# Mutational analysis of a minibinder against GreA

The target is transcription elongation factor GreA.

Target sequence: MAEKTYPMTLEEKEKLEKELEELKLVRRPEVVERIKIARSYGDLSENSEYEAAKDEQAFVEGQISSLETKIRYAEIVNSDAVAQDEVAIGKTVTIQEIGEDEEEVYIIVGSAGADAFAGKVSNESPIGQALIGKKTGDTATIETPVGSYDVKILKVEKTA

Starting minibinder: MREELIEYIKNSGYPYLKEVLERFGDDPDAIKLMMMIVLQYSDEERDFQGKRLLEMMEEKEANQ

Predicted structure:
Amino acid sequence: MAEKTYPMTLEEKEKLEKELEELKLVRRPEVVERIKIARSYGDLSENSEYEAAKDEQAFVEGQISSLETKIRYAEIVNSDAVAQDEVAIGKTVTIQEIGEDEEEVYIIVGSAGADAFAGKVSNESPIGQALIGKKTGDTATIETPVGSYDVKILKVEKTA
Amino acid sequence: MREELIEYIKNSGYPYLKEVLERFGDDPDAIKLMMMIVLQYSDEERDFQGKRLLEMMEEKEANQ
Repeated sequence: MAEKTYPMTLEEKEKLEKELEELKLVRRPEVVERIKIARSYGDLSENSEYEAAKDEQAFVEGQISSLETKIRYAEIVNSDAVAQDEVAIGKTVTIQEIGEDEEEVYIIVGSAGADAFAGKVSNESPIGQALIGKKTGDTATIETPVGSYDVKILKVEKTA
Repeated sequence: MREELIEYIKNSGYPYLKEVLERFGDDPDAIKLMMMIVLQYSDEERDFQGKRLLEMMEEKEANQ
């Protein structure tokens, strides 16, 4: 009944659309060809390579289905609708743990855009939940399963 | 929180994260990414993302 939506910026949606296009136009045909070639081999060779190709097909089709869902139910949000110094989806936030010298930079994204390797934290993550709504100069407590820590928000800026 | 993260990984069922910890536990980039993987992803996806991290750290090591 209630439909899940995926809040994201327009730029985030465009990236998802490019990823989907790559999967459909490049990855899917590659794996279909791999399966076709595997079927042309003998029984023992065909079985192992065929199974690997089928596993890759399932992975690619799963990614396509996931991206189609996120794009279909995308809810475009405008980071300009909040104060410039307020943390929200579409902002890049610089924080510093209290008592530490090192600064950390996070890009605040919707749940569909989370990527630990790119520093993209979702609005649903512990970091996102602690920071969204705060402003430059505020202190926040980030609570996680492995502990909690206090940070100071040093800078909030619109993500380019 | 490094020590708490290390204990969590050691007691987990995530073989790739355990291998990253064993081989690259002194690298602060590896520690940071392991924490982010734990915080961002579900139980099932953590092992997959751990494999991504292991491959990344192996490439970094090979280029040094």

Every structure and binding outcome described here comes from computation rather than experiment.

## The first helix and the interface margins

What the variant combining leucine 5 to valine and isoleucine 37 to leucine does to predicted binding is essentially nothing. In the starting design, which serves as the reference until bettered, Leu5 grazes target Val146 and Ile37 rests against target Phe117. Both replacements remain aliphatic, which may explain the tolerance, but the variant cannot be placed reliably.

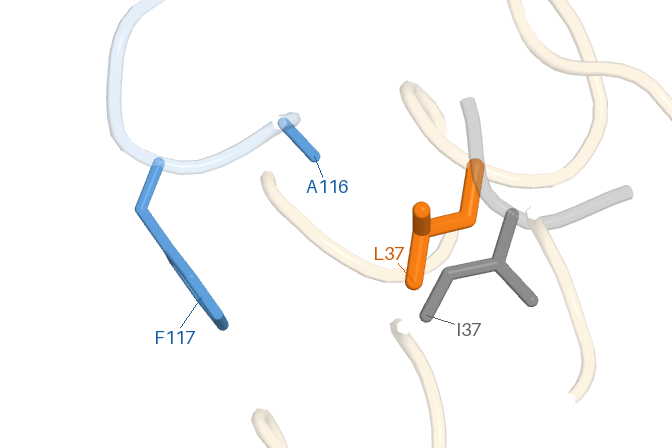
Isoleucine 37 to leucine beside target Ala116 and Phe117, with the old side chain gray, the new one orange and target residues blue. Only one of the repeated predictions is pictured each time, with dashes for its possible hydrogen bonds; the text counts only contacts that most of the models share.

Set against the reference, tyrosine 8 to glycine is computed to be equivalent. The ring's packing against target Val146 disappears, but the binder shifts, bringing its Leu5 onto that valine and its Leu39 into a backbone hydrogen bond with target Ile127. These gains may compensate.

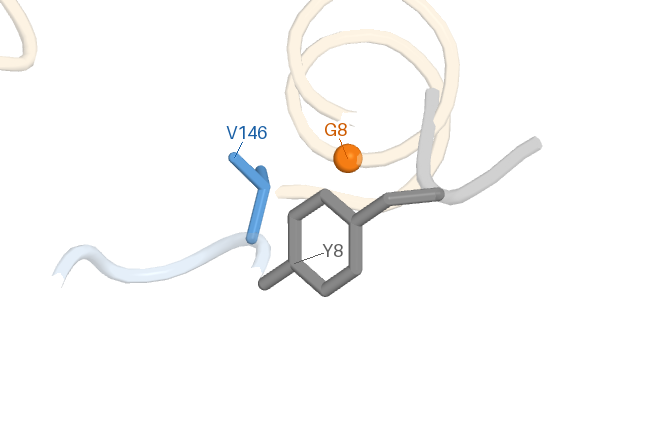
Tyrosine 8 to glycine beside target Val146.

With methionine 1 to tyrosine, predicted binding stays put. Met1 lies against target Val146, Gly147 and Tyr149, but the variant's pose is too uncertain to show whether tyrosine does likewise.

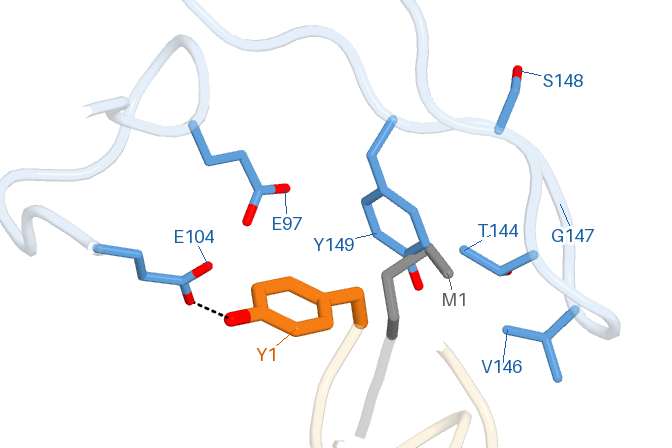
Methionine 1 to tyrosine near target Val146, Gly147 and Tyr149.

For phenylalanine 48 to alanine, the predicted outlook is neutral. Phe48 packs against target Phe59, whereas alanine makes no lasting contact, suggesting that this aromatic pairing contributes little.

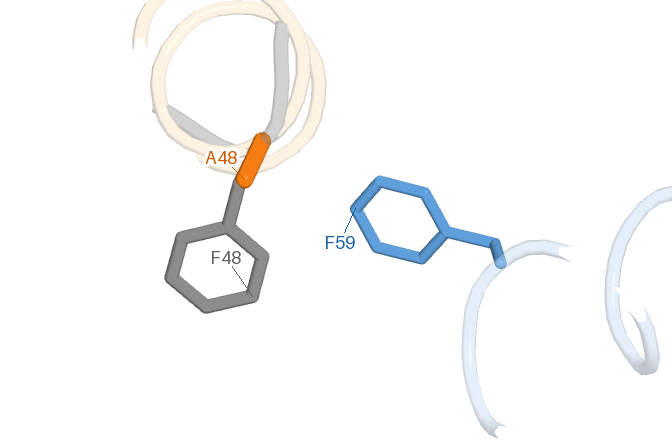
Phenylalanine 48 to alanine near target Phe59, with the old binder superposed on the new pose.

Mutating methionine 1 to arginine and glutamate 4 to arginine does essentially nothing to modelled binding. Arg1 leaves the target, while Arg4 still meets target Val146. The pose shifts, adding a contact at binder Leu5 and removing some at Met36 and Ile37. The terminal methionine thus appears dispensable.

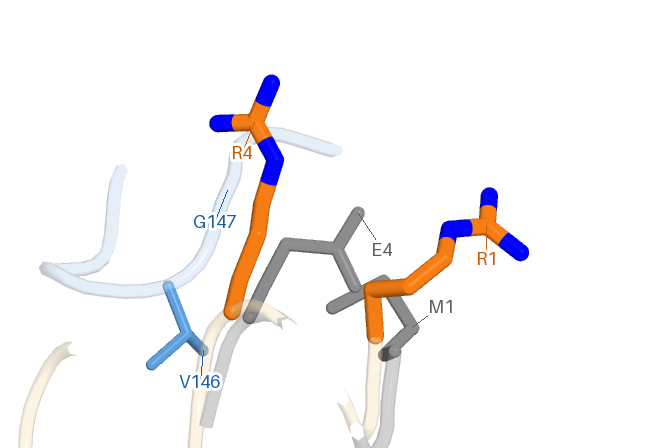
Methionine 1 and glutamate 4 to arginine near target Val146 and Gly147, with the old binder superposed on the new pose.

## The third helix and its adjoining loop

Compared with the reference, methionine 1 to phenylalanine with glutamine 40 to tryptophan is predicted to bind worse. Gln40 hydrogen-bonds to the backbone of target Lys120, and a bulky indole may not fit there. The tolerance of position 1 casts suspicion on tryptophan, although the mutation is not isolated and no dependable pose emerges.

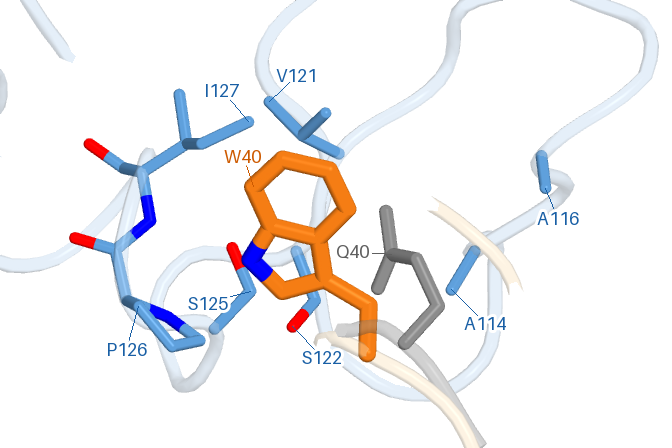
Glutamine 40 to tryptophan, superposed on the earlier design's pose, near target Ala116, Val121, Ser122 and Ile127.

What happens to predicted binding with lysine 32 to glutamine is that it holds level. Neither residue engages the target consistently, and contacts gained and lost elsewhere apparently balance.

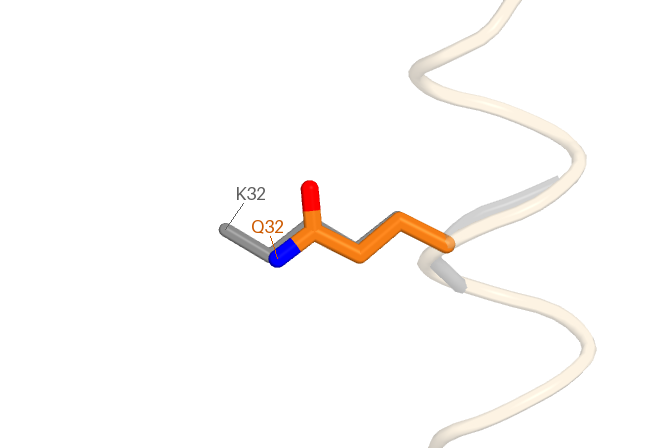
Lysine 32 to glutamine, with the old binder superposed on the new pose and no target residue near enough to draw.

For glutamine 40 to methionine with tyrosine 41 to asparagine, the predicted outlook is strongly positive, and this variant becomes the reference. Met40 exchanges glutamine's hydrogen bond for packing against target Tyr106, Ala116, Gly119, Lys120 and Val121. Its backbone bonds to that of target Ser122, as the backbone of binder Leu39 does to target Ile127. Asn41 only brushes the surface, giving up tyrosine's packing and hydrogen bond at target Ala116.

A flexible, nonpolar methionine plausibly settles into this largely hydrophobic site and lets the main chains meet. The smaller residue at 41 may also make room, so the credit belongs to the pair.

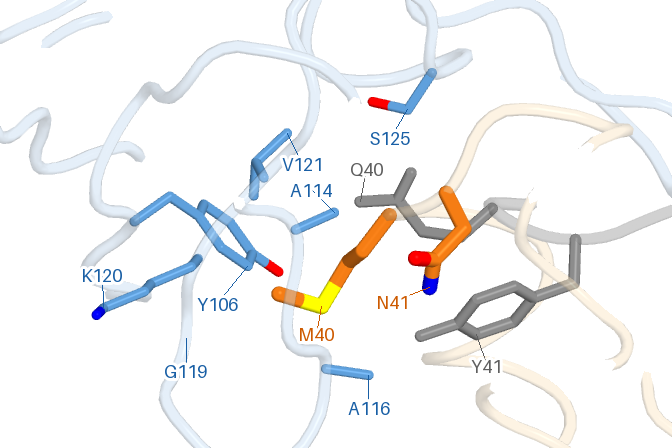
Glutamine 40 to methionine and tyrosine 41 to asparagine among target Tyr106, Ala116, Lys120 and Val121.

What glutamate 4 to lysine with serine 42 to arginine does to predicted binding is reduce it sharply. Binder position 4 keeps its contact with target Val146. Ser42 rests against target Glu124, and arginine adds a salt bridge there but also approaches the target's own Lys4. Repulsion may outweigh the new ion pair, though neither mutation is tested alone.

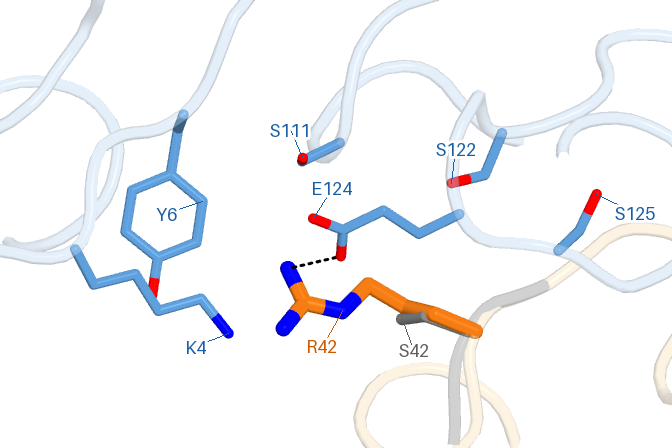
Serine 42 to arginine near target Lys4, Tyr6 and Glu124.

## Contacts around target Phe117 and Val146

Against the reference, tyrosine 8 to methionine with glutamine 49 to asparagine is computed to be far worse. Tyr8 covers target Pro145 and Val146, and Gln49 hydrogen-bonds to the backbone of target Ala114. The variant's placement is unresolved. Since glycine is tolerated at position 8 in the starting design, the likelier cause is a shortened amide at 49 that cannot reach its partner.

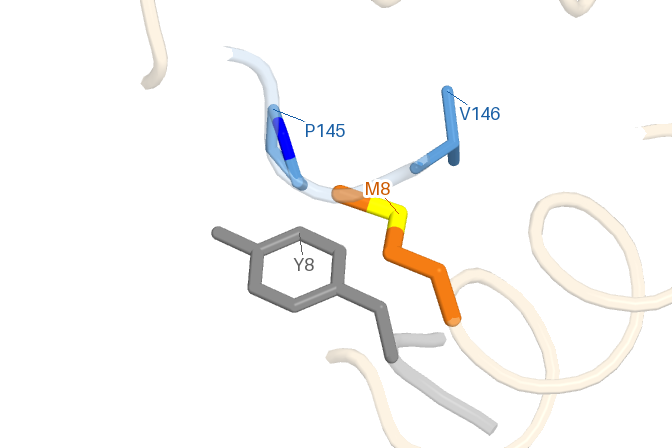
Tyrosine 8 to methionine beside target Pro145 and Val146.

With glutamine 49 to leucine alone, predicted binding falls steeply. No trustworthy pose results, but leucine's side chain cannot supply the hydrogen bond to target Ala114. Both replacements at 49 are consistent with a need for a polar group at glutamine's reach.

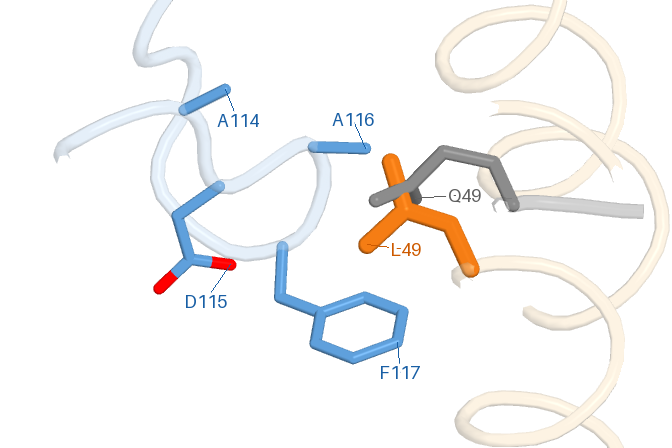
Glutamine 49 to leucine beside target Ala114, Asp115, Ala116 and Phe117.

For isoleucine 37 to lysine, the computed outlook is strongly negative. Ile37 only skims target Ala116 and Phe117, and the variant has no settled pose, so contacts do not explain so large a loss. Given the earlier tolerance of leucine, a charge beside this nonpolar patch may be the difficulty.

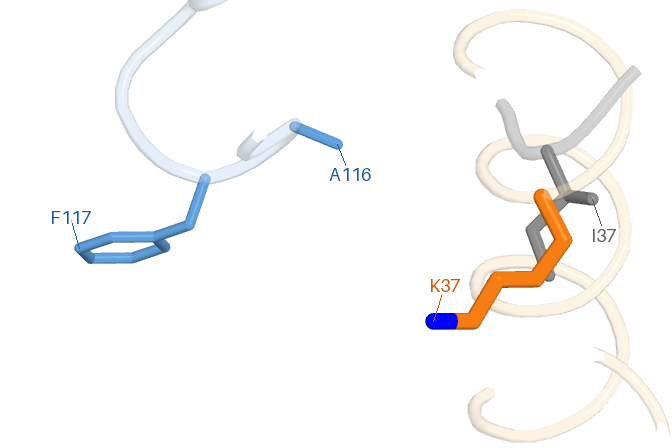
Isoleucine 37 to lysine beside target Ala116 and Phe117.

Changing leucine 33 to tyrosine leaves expected binding essentially unaltered, and leucine is retained. Both side chains lean on target Phe117, which seems to accept an aliphatic or an aromatic partner here.

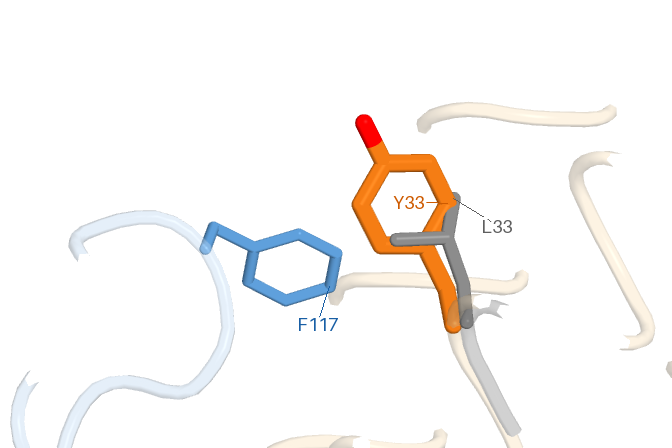
Leucine 33 to tyrosine beside target Phe117.

## The first and fourth helices

Relative to the reference, leucine 5 to tyrosine with glutamate 45 to aspartate is predicted to bind better, and both mutations are carried forward. Tyr5 preserves the packing against target Val146 and adds a hydrogen bond to target Thr144, while Asp45 keeps the salt bridge to target Lys70 with a shorter, less flexible side chain. Either could account for the gain, which comes despite lost contacts at binder Met1 and Met35.

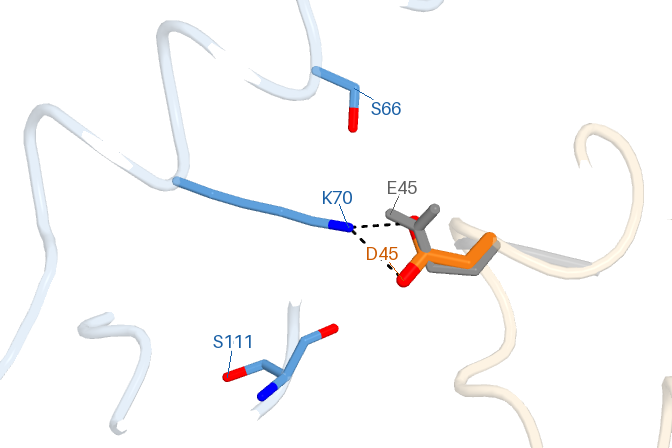
Glutamate 45 to aspartate near target Ser66, Lys70 and Ser111.

What happens to modelled binding with tyrosine 5 to glutamine and glutamate 44 to arginine is that it drops greatly. Gln5 loses the bond to target Thr144 and scarcely reaches Val146. Arg44 replaces a like-charge approach to target Glu124 with a salt bridge, and both packs against and hydrogen-bonds to target Tyr6, but it comes close to target Lys4. The loss may reflect the missing ring, the repulsion also suspected for binder Arg42, or both.

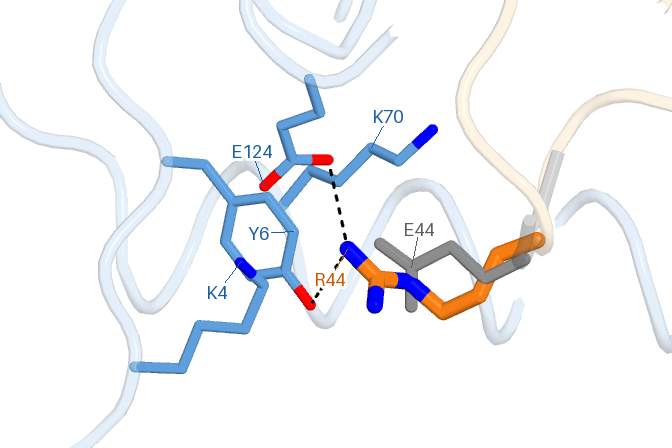
Glutamate 44 to arginine near target Lys4, Tyr6, Lys70 and Glu124.

For phenylalanine 48 to lysine, the predicted outlook is positive, and the variant becomes the reference. Phe48 lies across target Phe59, Gly62, Gln63 and Ser66. Lysine still packs against Phe59 and now hydrogen-bonds to Ser66, apparently offsetting its proximity to target Lys70, while binder Ser42 regains contact with target Glu124. Because alanine at 48 is neutral in the starting design, the benefit more likely comes from the added polar contact than from removing the ring.

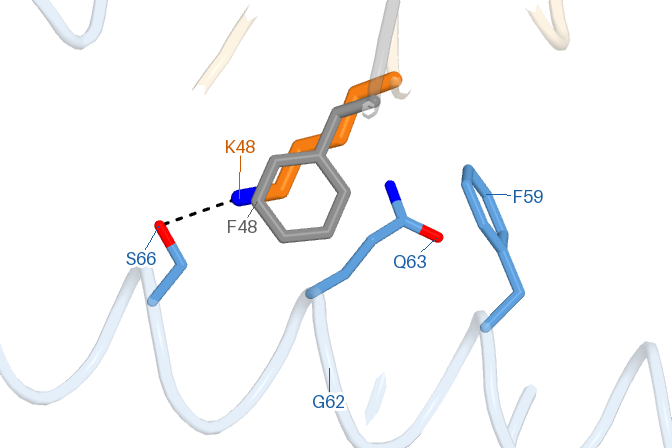
Phenylalanine 48 to lysine beside target Phe59, Gly62, Gln63 and Ser66.

## The assembled interface

The best design carries Tyr5, Met40, Asn41, Asp45 and Lys48. Its interface is modelled with confidence, and it is predicted to bind far better than the starting design.

Final sequence: MREEYIEYIKNSGYPYLKEVLERFGDDPDAIKLMMMIVLMNSDEDRDKQGKRLLEMMEEKEANQ

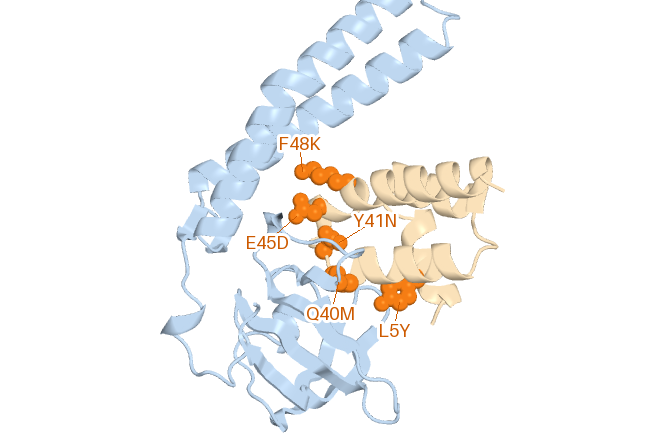
The whole final complex, with the target pale blue, the binder pale orange and side chains that differ from the start as orange spheres.

The predictions favor a flexible hydrophobic residue at binder position 40, against target Tyr106 and Val121, paired with a modest neighbor such as Asn41. Backbone hydrogen bonds from positions 39 and 40 support this center. They also favor glutamine at 49, which in the final model bonds to the backbone of target Ala116, and nonpolar packing around target Phe117, supplied by binder Leu33, Leu53 and Met56.

On the flanks, the preferred combination is tyrosine at 5 against target Val146, although its bond to Thr144 is absent from the final model, and aspartate at 45 opposite target Lys70. Position 48 does best with a long, polar-tipped side chain reaching target Phe59 and Ser66. Positions 1 and 32 appear permissive.

The predictions disfavor lysine at 37 and leucine at 49. Less certainly, because the evidence comes from paired mutations, they disfavor tryptophan at 40, asparagine at 49, glutamine at 5, and arginine at 42 or 44, where a salt bridge to target Glu124 also brings positive charge near target Lys4.